Client: The target is the lineage-specific thermal regulator protein from an unclassified Candidatus Bathyarchaeota. Its site combines helices bearing aromatic side chains with strands rich in lysine and arginine, and the design is a 79-residue minibinder.

Target sequence: MAGVESEKLPQNFRKEIVQRVSRNFLDILVLRLIQTEPMWGYKIIKKTEKLFGIKLRHGALYPLLNQLEKKGFVRSRKVAKGGRVRKVYEITPKGIQLVDSYYDFLREQLQRLDIKEV

Starting binder: GKEELLKVFRKYFGDDGDLLFDFFVDEAKEILKAKSKEEIKSKVVKFAKFMVDQYSSEDLTLETMINLVYSMMKYVKLQ

Predicted complex (target, then binder):
Amino acid sequence: MAGVESEKLPQNFRKEIVQRVSRNFLDILVLRLIQTEPMWGYKIIKKTEKLFGIKLRHGALYPLLNQLEKKGFVRSRKVAKGGRVRKVYEITPKGIQLVDSYYDFLREQLQRLDIKEV
Amino acid sequence: GKEELLKVFRKYFGDDGDLLFDFFVDEAKEILKAKSKEEIKSKVVKFAKFMVDQYSSEDLTLETMINLVYSMMKYVKLQ
Repeated sequence: MAGVESEKLPQNFRKEIVQRVSRNFLDILVLRLIQTEPMWGYKIIKKTEKLFGIKLRHGALYPLLNQLEKKGFVRSRKVAKGGRVRKVYEITPKGIQLVDSYYDFLREQLQRLDIKEV
Repeated sequence: GKEELLKVFRKYFGDDGDLLFDFFVDEAKEILKAKSKEEIKSKVVKFAKFMVDQYSSEDLTLETMINLVYSMMKYVKLQ
């Protein structure tokens, strides 16, 4: 039935769009996560999967976090608990500014009805 | 068994032991998809290095972490 296929087509496009956006937007998604609270790498991986449907591997996350820290968007520190130490990442003011800038740009684009009027 | 391995995870990771047990199960399943012994070893070492960078305790060396990953792989194979 054509109506049944048409009804499912938007979800197939959504999944594809999510994959494309997530691949190029992952830094912002991770920054938004750690903006809610400081997180160690395991928690970032699990929360990214739970909240965004993205299976984030340590092989992708570790280089991203190092790059974000090198650029000053995140800061890592060792947090001791019960004789155990976890490396925890938190967002910096510069990182918050980056997130806010991306969000403002996206909000502007969503509010425009005619791109040609630039 | 599962309970014996969980006790090891709780020993090394404390309150995080149960969560990390599940995380290691997922990673072990992915590593076991590798098609060669060399690829398996590479993935084990890469994951173990990541975990040691993220989490440390007095007795938790890279060698211990590698052994935990192999122990988890053995457990997953038996399921």

Consultant: Every structure and binding effect discussed here is computed, and none is measured. Each variant is built on the current lead, initially the starting binder, and compared with it.

Client: Binder loop residue Asp15 grazes target Lys81, while Asp22 in binder helix 2 has no lasting target contact. Does D15E+D22N sacrifice predicted binding strength?

Consultant: No, predicted strength is preserved, and the lead stays as it is. Glu15 still only brushes target Lys81 and Asn22 finds no partner, so both mutations probably sit too far from the interface to matter much.

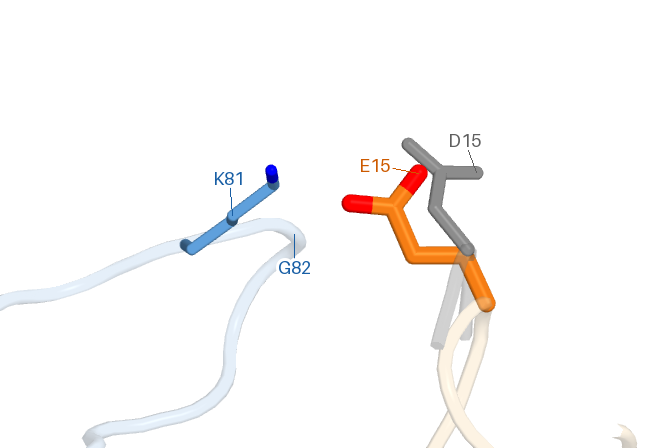
D15E is shown with the old side chain in gray, the new one in orange, and target Lys81 and Gly82 in blue. Throughout, dashed lines are the polar contacts of just the one model drawn; the description keeps to bonds found in a majority of the models.

Client: Tyr12 in binder helix 1 makes a backbone hydrogen bond to target Arg84, and Phe47 in helix 3 rests against target His58. True or false: Y12W+F47L makes it a weaker predicted binder.

Consultant: True, it is predicted to become weaker. No reliable bound arrangement emerges, so there are no new contacts to interpret, and either mutation could be responsible.

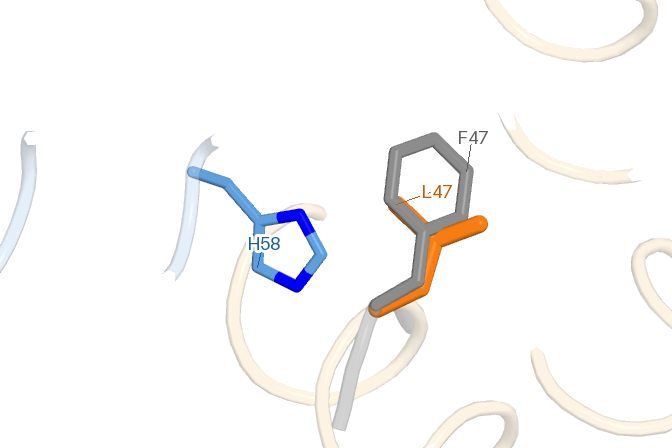
F47L is shown beside target His58.

Client: Phe50 in binder helix 3 lies against target His58 and Tyr62, and binder Asp15 skims target Lys81. Tell me what D15N+F50M does to predicted affinity.

Consultant: It lowers predicted affinity. Asn15 has no steady contact, and Met50 reaches both rings, but binder Asp53 lets go of target Tyr62 and binder Gln54 loses its hydrogen bond to target Gly41. A rigid ring may organize these neighbors better than flexible methionine, though the mutations aren't separated.

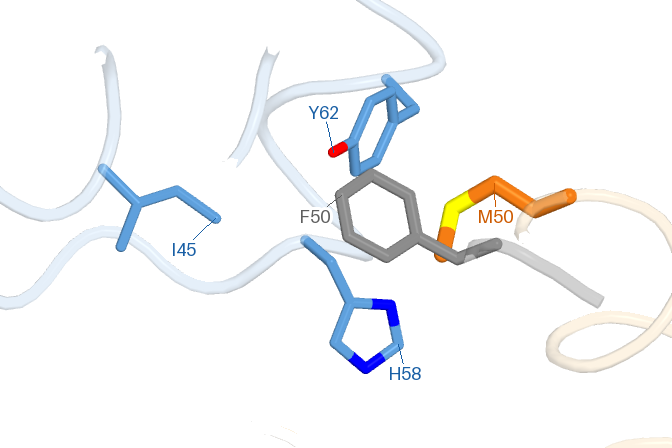
F50M is shown with target Ile45, His58 and Tyr62.

Client: Asp16 in binder helix 2 touches target Trp40 and forms a salt bridge with target Arg86. In predicted binding, is D16N an improvement or a regression over the current lead?

Consultant: A predicted regression. Asn16 hardly reaches either residue. Asparagine is about the same size but neutral, which suggests that the negative charge is what counts here.

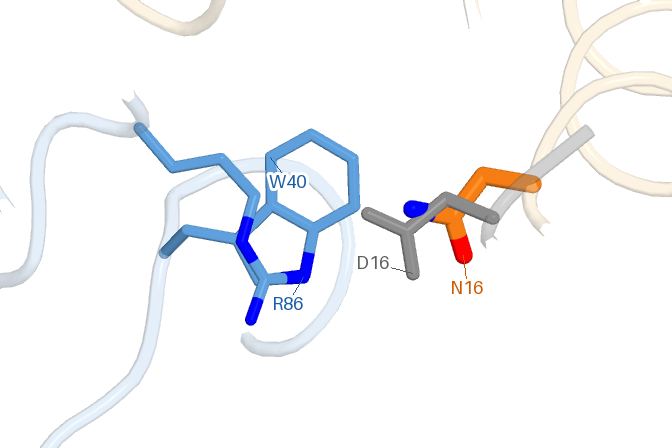
D16N is shown with target Trp40 and Arg86.

Client: Binder Phe23, in helix 2, contacts target Tyr42 and Ile45. Binder Gln54, in helix 3, hydrogen-bonds to the target's Tyr89 and the backbones of its Gly41 and Lys87. Does F23M+Q54V sacrifice modelled binding strength?

Consultant: Yes, modelled strength is sacrificed. Met23 loses target Ile45. Val54 leans on target Tyr62 and Lys87 and keeps the backbone pairing, but its nonpolar side chain cannot make the other hydrogen bonds. Either loss could explain the drop.

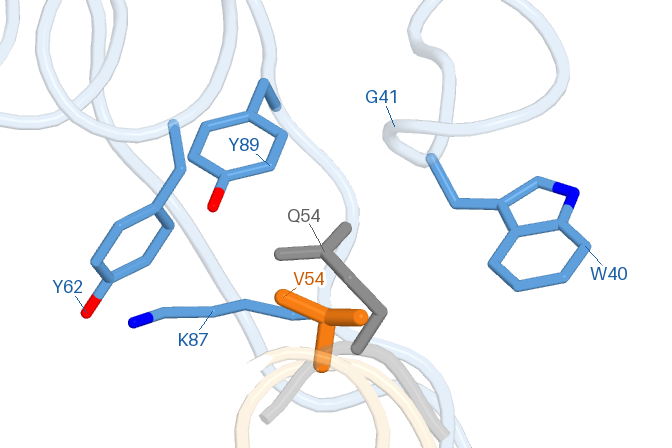
Q54V is shown with target Trp40, Gly41, Tyr62, Lys87 and Tyr89.

Client: Lys11 in binder helix 1 makes a backbone hydrogen bond to target Arg84. True or false: K11F weakens predicted binding.

Consultant: False; predicted binding barely shifts, and the lead keeps lysine. Phe11 makes the same bond, presumably because it doesn't require the lysine side chain.

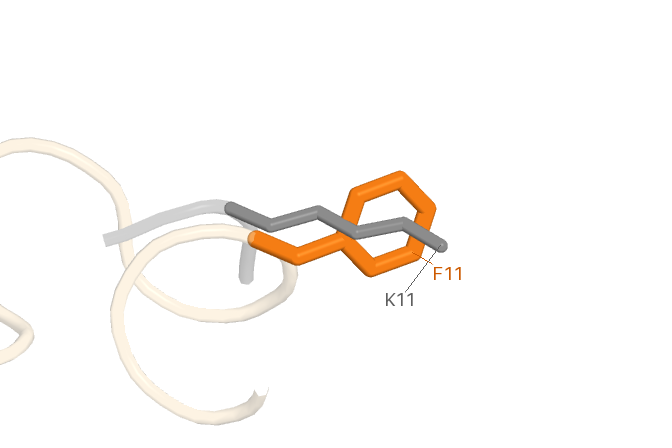
K11F is shown with no target residue close enough to draw.

Client: Asp53 in binder helix 3 sits against target Tyr62, hydrogen-bonds to it, and forms a salt bridge with target Lys87. Tell me what D53F does to expected affinity.

Consultant: It lowers expected affinity sharply, and the binder can't be placed with confidence. Phenylalanine offers neither a charge nor a hydrogen-bonding oxygen, so it probably forfeits both polar interactions while adding bulk.

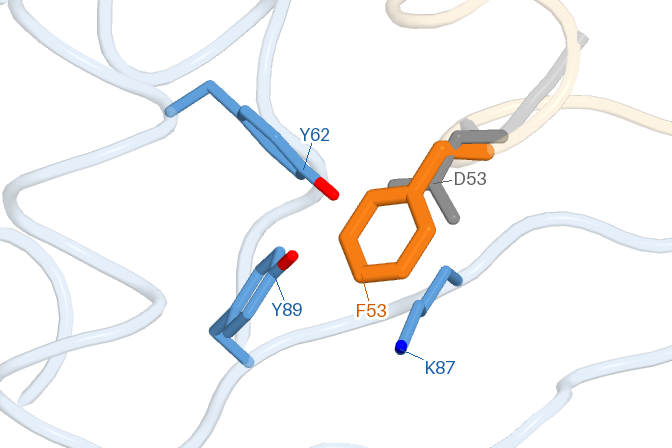
D53F is shown with target Tyr62, Lys87 and Tyr89.

Client: Phe13 in binder helix 1 only brushes target Arg84, as binder Asp15 does target Lys81. Is F13D+D15E a predicted improvement or regression in binding?

Consultant: A predicted regression. Glu15 has no steady partner, but Asp13 engages target Trp40, Tyr42 and Arg86. Meanwhile binder Asp16 switches its salt bridge from target Arg86 to Lys43, binder Leu20 leaves target Trp40, and binder Tyr12 loses its backbone bond. The new contacts seem to displace more useful ones.

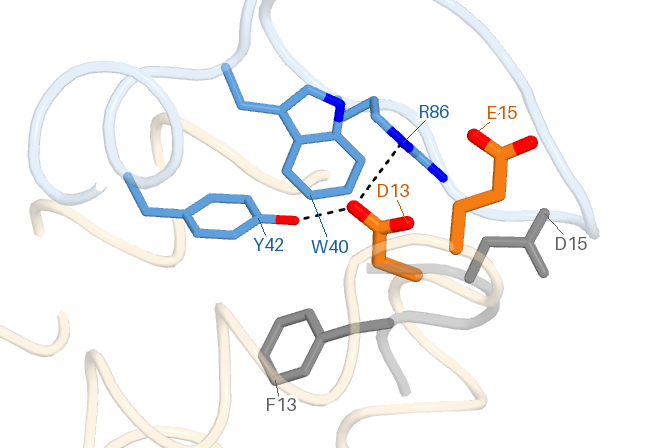
F13D+D15E is shown with target Trp40, Tyr42 and Arg86, the old binder laid onto the new pose.

Client: Leu19 in binder helix 2 leans on target Tyr42. Does L19D sacrifice predicted binding strength?

Consultant: No, predicted strength improves, and this variant becomes the current lead. Asp19 stays against target Tyr42 and adds a backbone hydrogen bond with it. That bond may help, as may an extra negative charge facing a positively charged site.

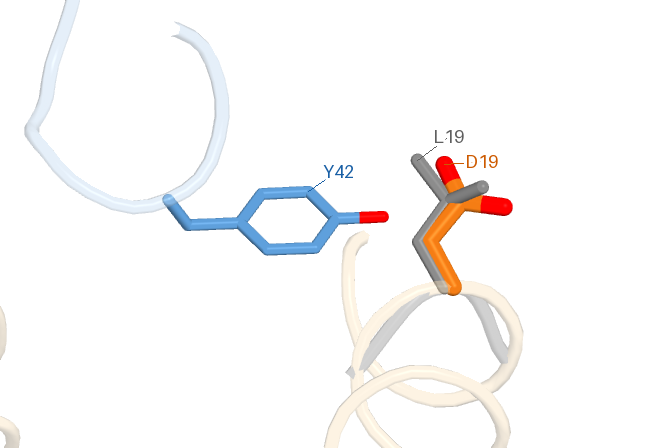
L19D is shown beside target Tyr42.

Client: Back to binder Phe50, against target His58 and Tyr62. Tell me what F50N does to computed affinity.

Consultant: It lowers computed affinity. Asn50 still touches both, but binder Gln54 loses its bond to target Gly41, just as in the methionine variant. The phenyl ring probably fills this space in a way that helps position the glutamine.

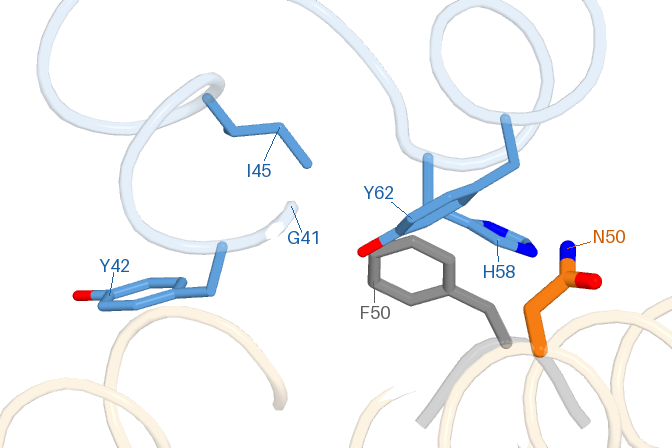
F50N is shown with target Gly41, Tyr42, Ile45, His58 and Tyr62.

Client: Binder Asp15 now has no lasting contact, while Leu20 in binder helix 2 nestles against target Trp40 and Tyr42. True or false: D15W+L20K makes a weaker predicted binder.

Consultant: True, it is predicted to be far weaker, with no dependable bound structure. Pushing a charged lysine into a hydrophobic contact is a plausible cause, but the tryptophan may contribute too.

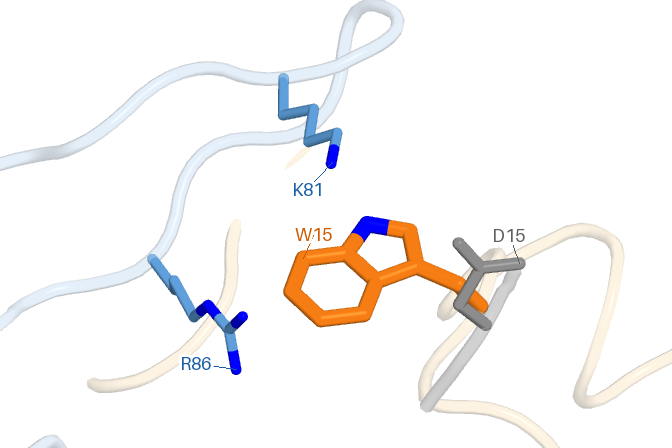
D15W is shown with target Lys81 and Arg86.

Client: Binder Phe13 makes only glancing contact with target Arg84. In modelled binding, is F13N an improvement or a regression over the current lead?

Consultant: A modelled regression. Asn13 gains a hydrogen bond to target Arg86, and binder Tyr55 gains one to target Arg84, so the contacts don't explain it. Since both variants with a polar residue here fare worse, Phe13 may support the binder's own fold.

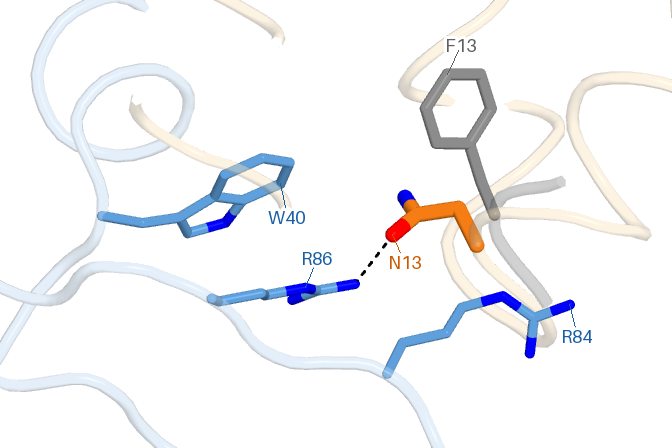
F13N is shown with target Trp40, Arg84 and Arg86.

Client: Binder Gln54 hydrogen-bonds to target Gly41, Lys87 and Tyr89. Does Q54N sacrifice expected binding strength?

Consultant: Yes, expected strength is sacrificed. Asn54 keeps only the backbone pairing with target Lys87. It carries the same amide on a side chain one carbon shorter, which likely leaves the other partners out of reach.

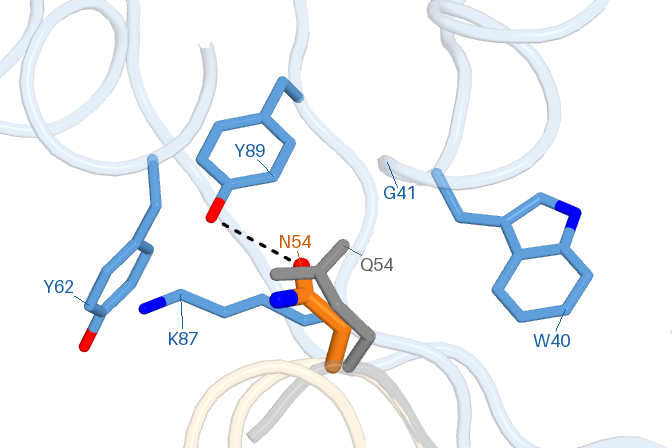
Q54N is shown with target Trp40, Gly41, Tyr62, Lys87 and Tyr89.

Client: The binder's Lys46, in helix 3, just skims target His58 and Gly59. True or false: K46Y weakens predicted binding.

Consultant: False, predicted binding becomes stronger, and K46Y joins L19D in the current lead. Tyr46 settles against target His58, and binder Glu27 now presses on that histidine too. A flat ring probably offers it a better surface than a flexible, charged lysine does.

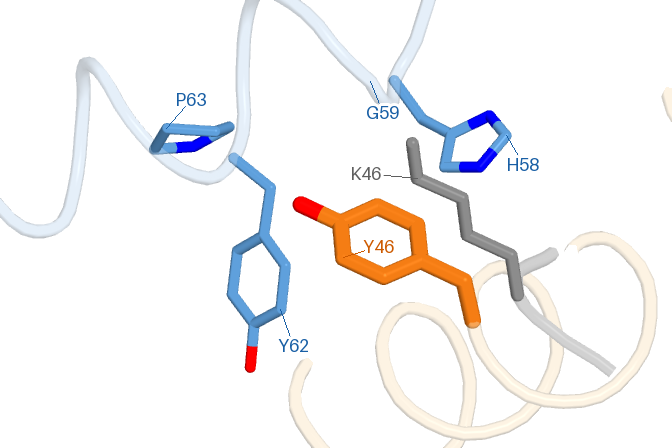
K46Y is shown with target His58, Gly59, Tyr62 and Pro63.

Client: Binder Phe23 spans target Tyr42 and Ile45. Tell me what F23M alone does to predicted affinity.

Consultant: It lowers predicted affinity greatly. Met23 holds target Tyr42 but again misses Ile45, and binder Ser57 comes away from target Arg84. The broad ring appears necessary to cover this hydrophobic patch.

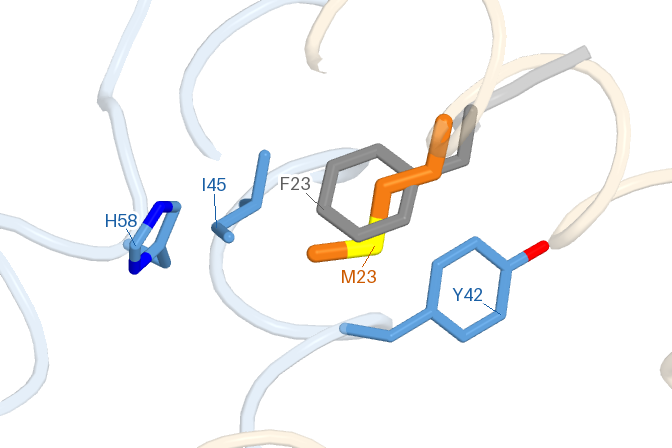
F23M is shown with target Tyr42, Ile45 and His58.

Client: Binder Lys11 still has its backbone bond to target Arg84. In computed binding, is K11W an improvement or a regression?

Consultant: A computed regression. Trp11 keeps that bond, so the contacts offer no explanation. Phenylalanine is tolerated here on an earlier lead, which argues against aromatic character alone being the problem.

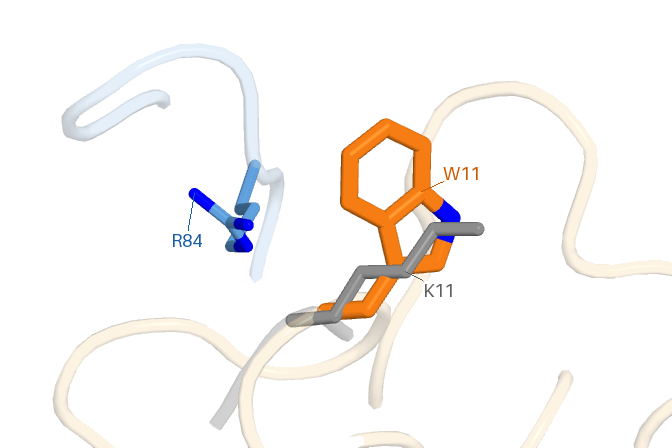
K11W is shown beside target Arg84.

Client: Take binder Gln54 again, bonded to target Gly41, Lys87 and Tyr89. Does Q54W sacrifice predicted binding strength?

Consultant: No, predicted strength is preserved, though the lead keeps glutamine. Trp54 retains the bonds to target Lys87 and Tyr89 and spreads over target Gly41, Tyr42, Ile45, Leu61 and Tyr62. That packing may offset the lost Gly41 hydrogen bond. Unlike valine and asparagine, tryptophan still bonds to Tyr89.

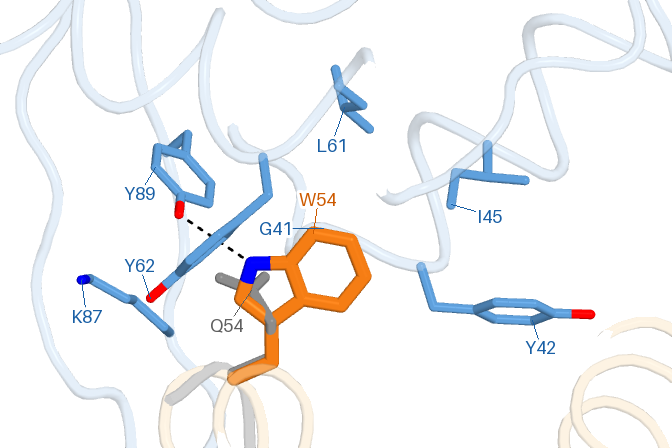
Q54W is shown with target Gly41, Tyr42, Ile45, Leu61, Tyr62, Lys87 and Tyr89.

Client: Binder Leu20 sits against target Trp40 and Tyr42. True or false: L20F makes a weaker predicted binder.

Consultant: True, it is predicted to be much weaker. Phe20 touches the same rings, but binder Tyr12 loses its backbone bond to target Arg84, while hydrogen bonds appear elsewhere. The larger side chain may disturb a snug fit, although the contacts hardly account for so large a drop.

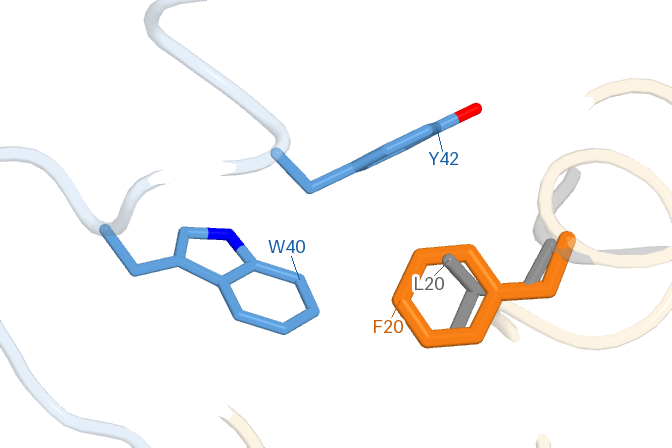
L20F is shown with target Trp40 and Tyr42.

Client: In the binder's loops, Asp15 has no steady partner and Tyr55 lies against target Trp40, Arg84 and Arg86. In predicted binding, is D15E+Y55F an improvement or a regression over the current lead?

Consultant: A predicted improvement, so both mutations are carried forward. Phe55 keeps the same partners without the hydroxyl, and Glu15 grazes target Lys81 and Arg86. Binder Tyr46 now reaches target Tyr62, binder Gln54 meets target Trp40, and binder Asp19 regains a backbone bond to target Tyr42 that the previous lead lacks. The interface may seat more closely, but neither mutation can take sole credit.

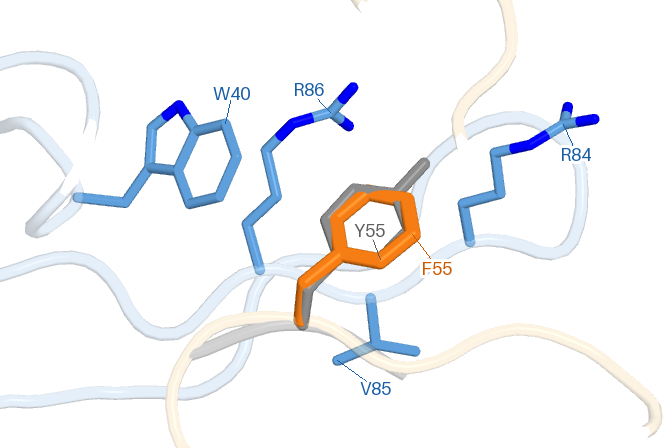
Y55F is shown with target Trp40, Arg84, Val85 and Arg86.

Client: Which design is best overall?

Consultant: The one carrying D15E+L19D+K46Y+Y55F. It is predicted to bind far better than the starting design, and its interface is modelled with confidence.

Final sequence: GKEELLKVFRKYFGEDGDDLFDFFVDEAKEILKAKSKEEIKSKVVYFAKFMVDQFSSEDLTLETMINLVYSMMKYVKLQ

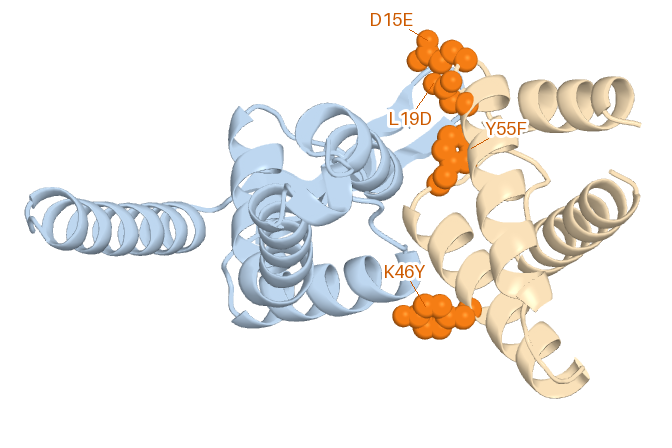
The whole final complex is shown with the target in pale blue, the binder in pale orange, and side chains that differ from the start as orange spheres.

Client: So what does this target want from a binder?

Consultant: The predictions favor a closely fitted hydrophobic center. That means binder Leu20 on target Trp40 and Tyr42, binder Phe23 across target Tyr42 and Ile45, and aromatic rings at binder positions 46, 47 and 50 around target His58. Another ring at binder position 55 suits target Trp40 and the neighboring arginines, with no apparent need for a hydroxyl.

Around that center, they favor acidic side chains. In the final model, the binder's Asp16, Asp19 and Asp53 pair with the target's Arg86, Lys46 and Lys87 respectively. Binder position 54 does best with a hydrogen-bonding side chain long enough to reach target Tyr89, either glutamine or tryptophan, while its backbone pairs with the target's strand.

In the binder, the predictions argue against removing the charge at 16 or 53, replacing phenylalanine at 13, 23 or 50 with polar or slimmer residues, shortening 54, enlarging 20 or placing tryptophan at 11. A positive charge at 20 is also suspect. Added contacts alone don't ensure better predicted binding, particularly when they displace existing ones.